The binder covers a surface of strands, loops and flanking helices on bacterial 1,4-dihydroxy-2-naphthoyl-CoA synthase. This surface offers exposed backbone for hydrogen bonding, nonpolar patches and several positively charged side chains.

Target sequence: MQREGATAPAPDDPHEGIEDCMKPVIARVNGYAVGGGNHLAYFADFTIACEEHAQFAQVGPRVGSPAAGHAVAYLTHVVGAKKAKEIWMLCRRYRAQAALAMGLINAAVPHDKLDDEVDRWCAELMQRSPGCLKILKASFRTVYQPLREASRRDWVQEFAPDLYRSGEADEGKNAFLERREPDFSRFPR

Starting binder, 83 residues: SDDKDKVIIAELYIIDSNGEPRIVKILLTSDLNLIVTVNDDVKLVVPIDDDDGVLVISIDYDKGKLRIEIKDVLTGRSYILEI

Co-folded model of the target and the binder:
């Protein structure tokens, strides 16, 4: 819904943009898909990756950038709860074959075949009824729509109200921008 | 600054080829534009037509070089950002 006037912004939630796009979205990954790139990888309708170079990881907890709600929990539907927690909480890095094996991506192909593979998937989609594809994409929302609605809350205020005021979120971002390790030891546990 | 609602599709923390840290965001607006920003500066605005196409978002990131391509398969239009 378009808001009128100045209001508090909705929480950053990258999954809704892909979910609300009525076109099928293919993520083509060569190299690192880290943080927001990993969100793209698991929220895209399909993900095809370079087997030699693609790596996937989350980074938020490493840099003090909070992620919450549906954007985090959706990964459970993709890879199961244990792997979703492993990916998010430990910020581990996964190569393409591991990502394929856990169901994070649809295909891992050699670098010199990546464009051909993406083109093949696009050609198949373009031969389908576009109205049926829209209905299908909208239908997948029924699996998680109640969770998406329940996730519209102020997670930071409820669970970490001092995250921004104490400087904890700034420490992570500033350490990254200054090319140093963050020091979270000075913030309450 | 536009008054449009925006939803972040991707937020990338990268080190560019000059060793400088960059924060790259891909955003979808309520009027169906994809916006790519680097350190909050808008670098690309890609209109998404409400048509029957397929959208391919390509991320090539290696050795401090990032290339983002957003391609609408139906129209053949492609938008590229390189850092």
């Amino acid at each position: 819904m378009q808001r009128e006037g100045a209001t508090a912004p909705a929480p950053d939630d990258p999954h809704e943009g892909i979910e609300d796009c009525m076109k099928p979205v293919i993520a083509r990954v060569n190299g690192y898909a880290v943080g927001g790139g990993n969100h793209l990888a698991y929220f895209a309708d399909f993900t095809i990756a370079c087997e030699e170079h693609a790596q996937f990881a989350q980074v938020g907890p490493r840099v003090g950038s909070p992620a919450a709600g549906h954007a985090v929990a959706y990964l459970t539907h993709v890879v199961g709860a244990k792997k979703a927690k492993e990916i998010w909480m430990l910020c581990r890095r996964y190569r393409a074959q591991a990502a394929l094996a856990m169901g994070l991506i649809n295909a891992a192909v050699p670098h010199d075949k990546l464009d051909d593979e993406v083109d093949r998937w696009c050609a198949e989609l373009m031969q389908r009824s576009p109205g049926c594809l829209k209905i299908l994409k909208a239908s997948f929302r029924t699996v998680y729509q109640p969770l998406r609605e329940a996730s519209r809350r102020d997670w930071v205020q409820e669970f970490a109200p001092d995250l921004y005021r104490s400087g904890e979120a700034d420490e992570g971002k500033n350490a990254f921008l200054e090319r140093r390790e963050p020091d979270f030891s000075r913030f309450p546990r | 600054s536009d008054d449009k609602d925006k939803v972040i599709i991707a937020e990338l923390y990268i080190i560019d080829s000059n060793g400088e840290p960059r924060i790259v965001k891909i955003l979808l607006t309520s009027d169906l534009n994809l916006i790519v920003t680097v350190n909050d500066d808008v670098k690309l605005v890609v209109p998404i037509d409400d048509d029957d196409g397929v959208l391919v978002i390509s991320i090539d990131y290696d050795k401090g070089k990032l290339r983002i391509e957003i391609k609408d398969v139906l129209t053949g239009r492609s938008y590229i950002l390189e850092i």

All structures and binding effects described here are computed predictions, not measurements.

What happens when the binder takes G19E, G53Q and D62M together? G19 makes a backbone hydrogen bond to target R179, loop residue G53 grazes target K23, P24 and M126, and D62 brushes target Y32. By the model, the result is less likely to bind than the start, which remains the running best. E19 keeps its bond, Q53 bonds to the backbone of target L125, and M62 meets target H53. However, binder D52 and D72 lose their salt bridges to target K134 and K23, which may outweigh the gains.

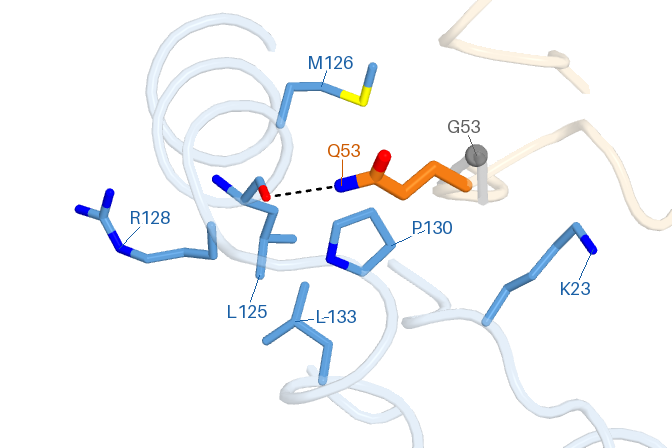
G53Q near target K23, L125, M126 and P130, with the old side chain gray, the new one orange and target residues blue. Only one of the repeated predictions is pictured each time, with dashes for its possible hydrogen bonds; a bond that most other predictions lack is treated as absent in the text.

How do A10S and V54I fare? Strand residue A10 rests against target G36, and loop residue V54 against target P24, I26, L125 and M126. The pair is predicted to make binding less likely and is dropped. S10 hydrogen-bonds to the target backbone at G36 and G37, and I54 adds target C122, while binder V73 loses target M126. Burying a hydroxyl or crowding the nonpolar patch could be responsible.

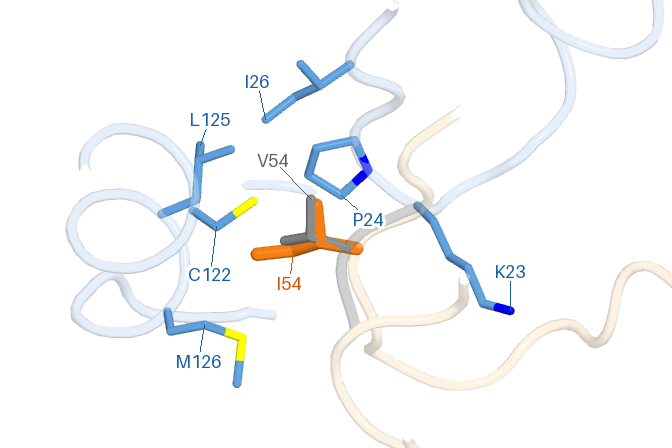
V54I among target P24, I26, C122, L125 and M126.

What does Y13W do in the binder's first strand, where tyrosine touches target F176? The model finds this design more likely to bind, and it becomes the running best. W13 keeps that contact and also reaches target V63, G172 and K173. The larger ring probably fills the space beside the target helix more completely.

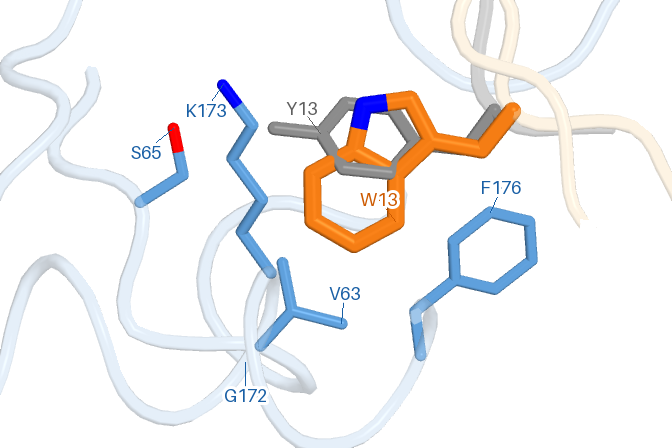
Y13W with target V63, G172, K173 and F176.

Does K6R matter, in a loop where lysine has no lasting target contact? Binding is about as likely as before, by the model, and K6 stays. Arginine finds no steady partner either, as might be expected from a swap that preserves charge at the periphery.

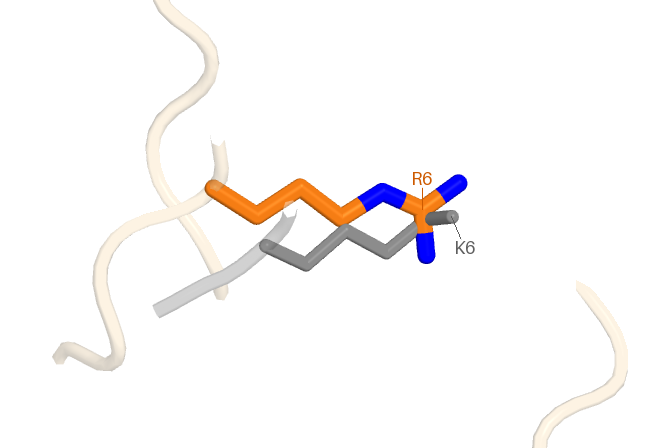
K6R, with no target residue near enough to draw.

What follows from I8P and I15T? Loop residue I8 lightly touches target P14 and H15, while strand residue I15 lies against target F176. The design is computed to be more likely to bind, and both mutations are carried forward. P8 makes a backbone hydrogen bond to target H39, and T15 only skims target F176. Binder I9 now pairs its backbone with target L40, and binder D40 forms a salt bridge with target K173. Proline may shape the loop for pairing, but neither mutation is tested alone.

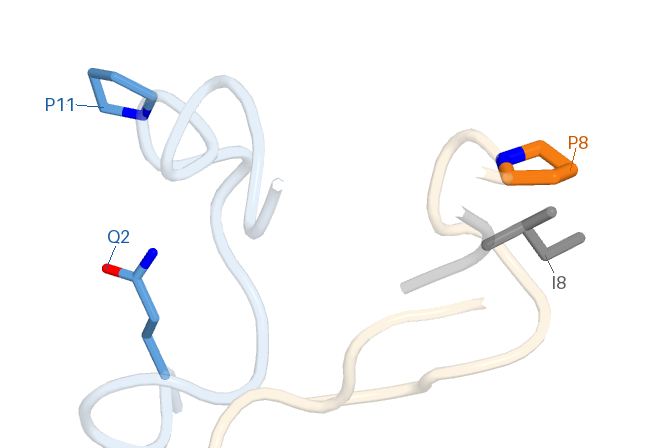
I8P with target Q2 and P11.

How does the binder's fifth strand respond to L55F and I57T? L55 pairs with the target backbone at P24 and I26, and I57 at I26 and R28; they also touch target V25 and L40, respectively. Binding becomes far less likely in the model, so the running best stands. Those backbone bonds survive, but F55 trades target V25 for C21 and K23, and T57 gives up target L40 while adding a bond to target I26. Lost nonpolar contact is a plausible cause, along with backbone bonds lost at binder I9 and Y61.

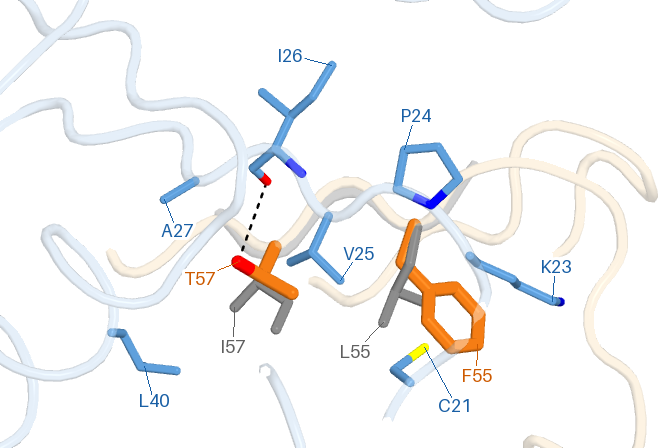
L55F and I57T beside target C21, K23, V25, I26 and L40.

What comes of combining K6R, K43Q and D72N? K6 brushes target E16, K43 has no steady target partner, and D72, in the sixth strand, forms a salt bridge with target K23. The model makes this variant far less likely to bind, and it is discarded. R6 and Q43 hold no target contact, N72 loses the bridge, and binder I9 loses its backbone pairing. The missing charge may contribute, though this step cannot separate the mutations.

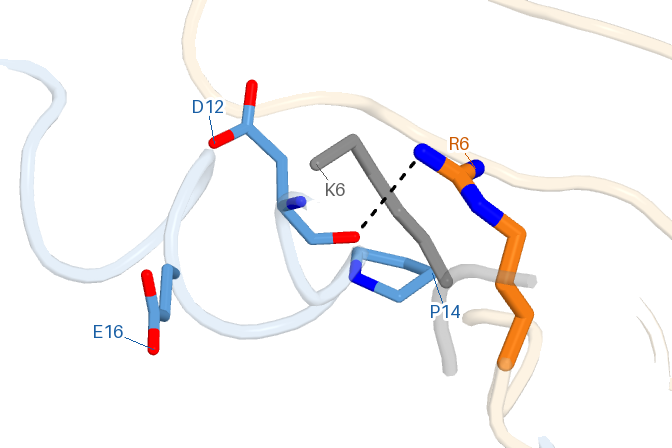
K6R near target D12, P14 and E16.

And D72N alone, at the aspartate that pairs with target K23? It leaves the binder less likely to bind, by the model, so D72 stays. The similarly sized but neutral asparagine hardly reaches the lysine, which suggests that the charge matters. The penalty is smaller than in the previous step, so it seems to explain only part of that loss.

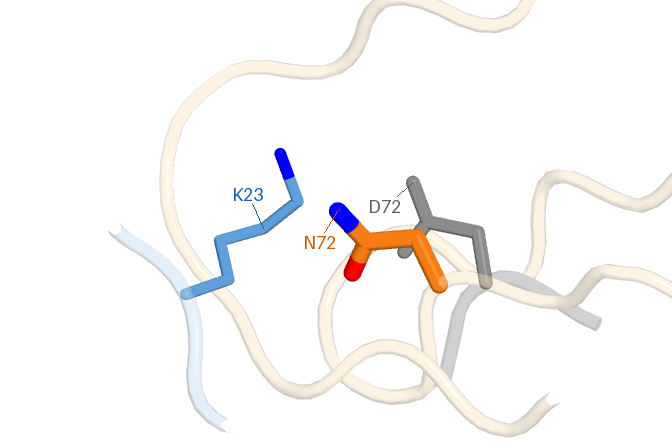
D72N beside target K23.

What is the effect of K6H, V56A and Y61W? K6 grazes target E16, V56 touches target V118, and Y61 pairs with the backbone of target N30 while resting on target Y32 and V34. The prediction is a design far less likely to bind, and none is kept. H6 has no steady partner, A56 loses target V118, and W61 gains a backbone bond to target Y32 but loses V34. A gap left by alanine could contribute, as could the bonds lost at binder I9 and D40.

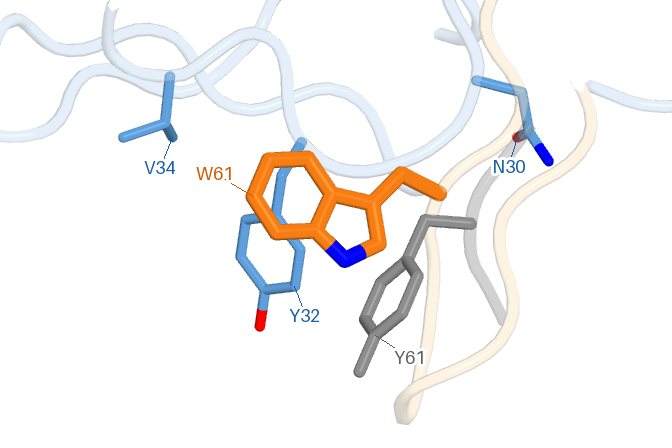
Y61W with target N30, Y32 and V34.

What about I59T, at a residue whose backbone pairs with target R28 and N30? By the model, binding is less likely, and isoleucine remains. T59 keeps the same pairing, so the contacts do not explain the result. Threonine may be too polar for this part of the strand.

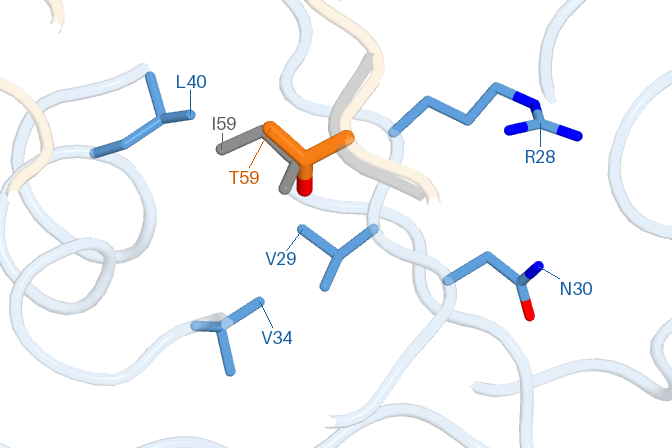
I59T near target R28, V29, N30 and L40.

How does D51P play out, in a loop where aspartate lightly touches target K23 and K134? This version is modelled as less likely to bind and is set aside. P51 meets target M22, but binder I9 and D40 lose their bonds to the target. Removing a negative charge near lysines, or stiffening the loop, may be the cost.

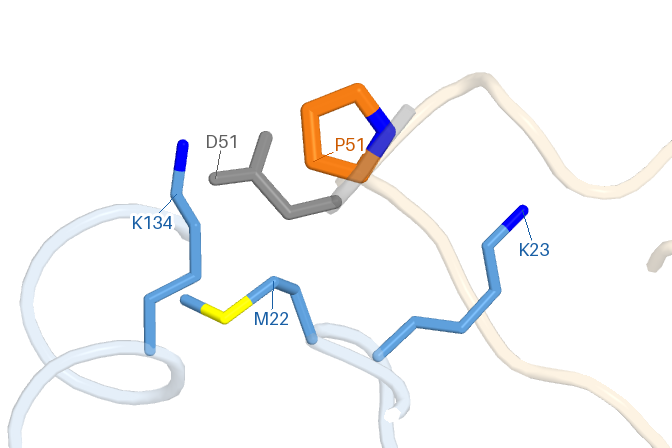
D51P with target M22, K23 and K134.

Where do K6L, I14L and D60H lead? K6 skims target E16, I14 skims target V34 and F176, and D60 has a salt bridge to target R28 and a hydrogen bond to target N30. Together they make predicted binding far less likely, leaving the running best unchanged. L6 and L14 make little or no contact, H60 keeps the hydrogen bond without the bridge, and the binder shifts on the target. The lost charge pair is a reasonable suspect, though it is not isolated.

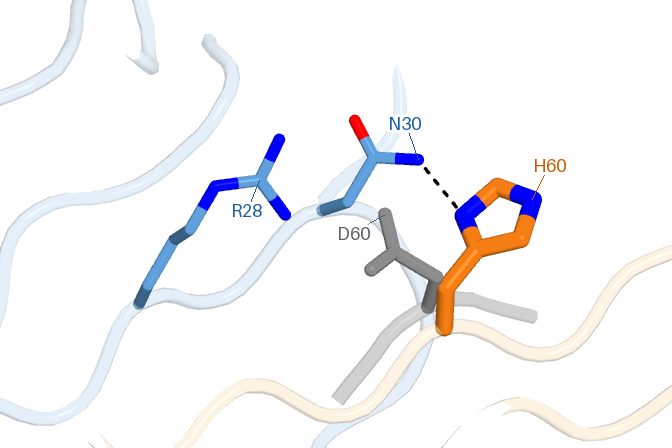
D60H beside target R28 and N30.

What does W13R change, given that tryptophan lies against target V63, G172, K173 and F176? The model judges it less likely to bind, so W13 stays. Of those partners, arginine keeps only F176, and the binder moves. As with tyrosine, the narrower contact suggests that this site prefers a broad aromatic face.

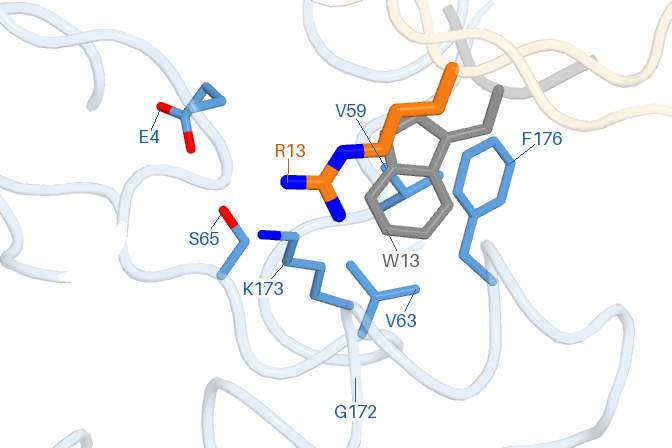
W13R among target V63, G172, K173 and F176.

Does Y61F make a difference where tyrosine bonds to the backbone of target N30 and touches target Y32 and V34? The computed likelihood of binding is about the same, and Y61 is retained. F61 preserves the backbone bond and sits against target Y32 and A33, so the hydroxyl appears dispensable.

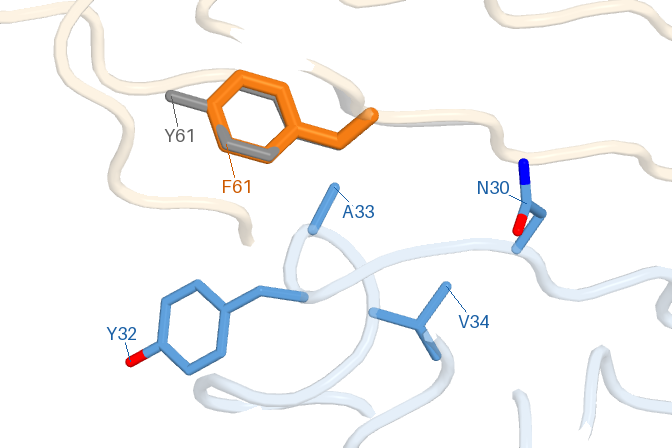
Y61F with target N30, Y32, A33 and V34.

What results from D5N, L32M and N39Q, at positions without steady target contacts? The combination is more likely to bind, by the model, and becomes the running best. M32, in the third strand, reaches target C21; in the loops, Q39 grazes target L177 and N5 remains unengaged. Flexible methionine may extend the nonpolar interface, but the gain can only be assigned to the group.

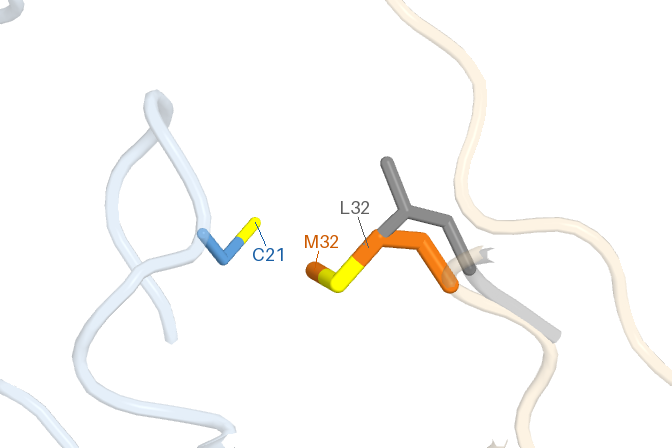
L32M beside target C21.

How does I23W fare in the second strand, where isoleucine touches target K173, F176 and L177? Binding is predicted to be less likely, and I23 stays. W23 loses target F176, while binder W13 loses target G172. Another bulky ring may crowd the same helix.

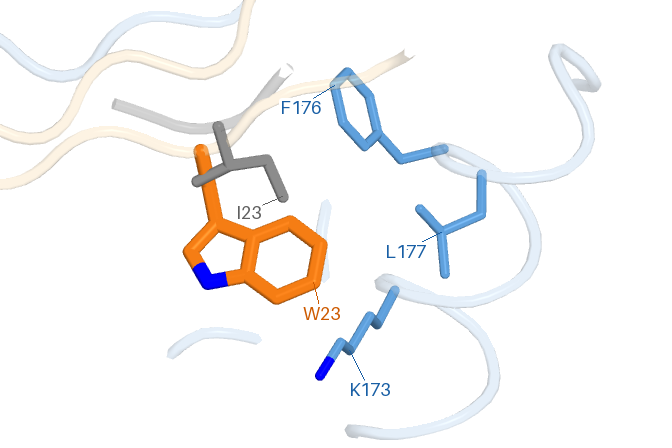
I23W with target K173, F176 and L177.

The best design overall carries D5N, I8P, Y13W, I15T, L32M and N39Q, and by the model it is far more likely to bind than the start.

Final sequence: SDDKNKVPIAELWITDSNGEPRIVKILLTSDMNLIVTVQDDVKLVVPIDDDDGVLVISIDYDKGKLRIEIKDVLTGRSYILEI

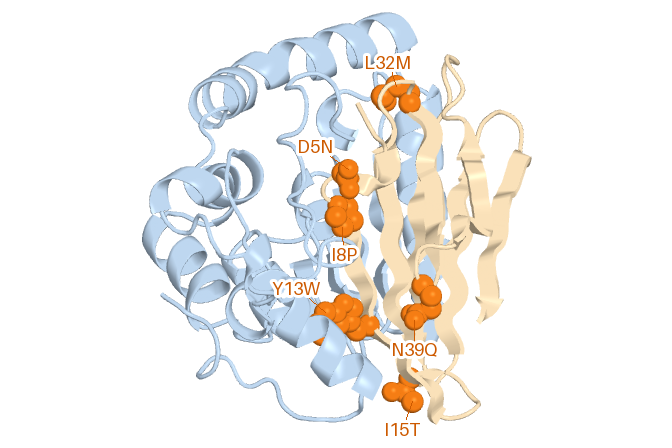
The final complex, with the target pale blue, the binder pale orange and side chains that differ from the start as orange spheres.

The predictions favor a binder that pairs backbone with backbone: binder positions 55 to 61 along target P24 to N30, and binder 9, 11 and 13 along target A33 to L40. The fifth strand does best with its aliphatic L55, V56, I57 and I59, and accepts tyrosine or phenylalanine at 61. Against the target helix bearing F176, the favored arrangement is tryptophan at binder 13 beside the smaller isoleucine at 23.

Acidic binder residues suit the target's positive charges, most clearly D72 opposite target K23, and probably D51 near the same lysine and D60 opposite target R28. Binder P8 with T15, and M32 with N5 and Q39, are supported only as groups. The predictions argue against neutralizing those acids, putting polar or smaller side chains at the aliphatic strand positions, or adding bulk at binder 23.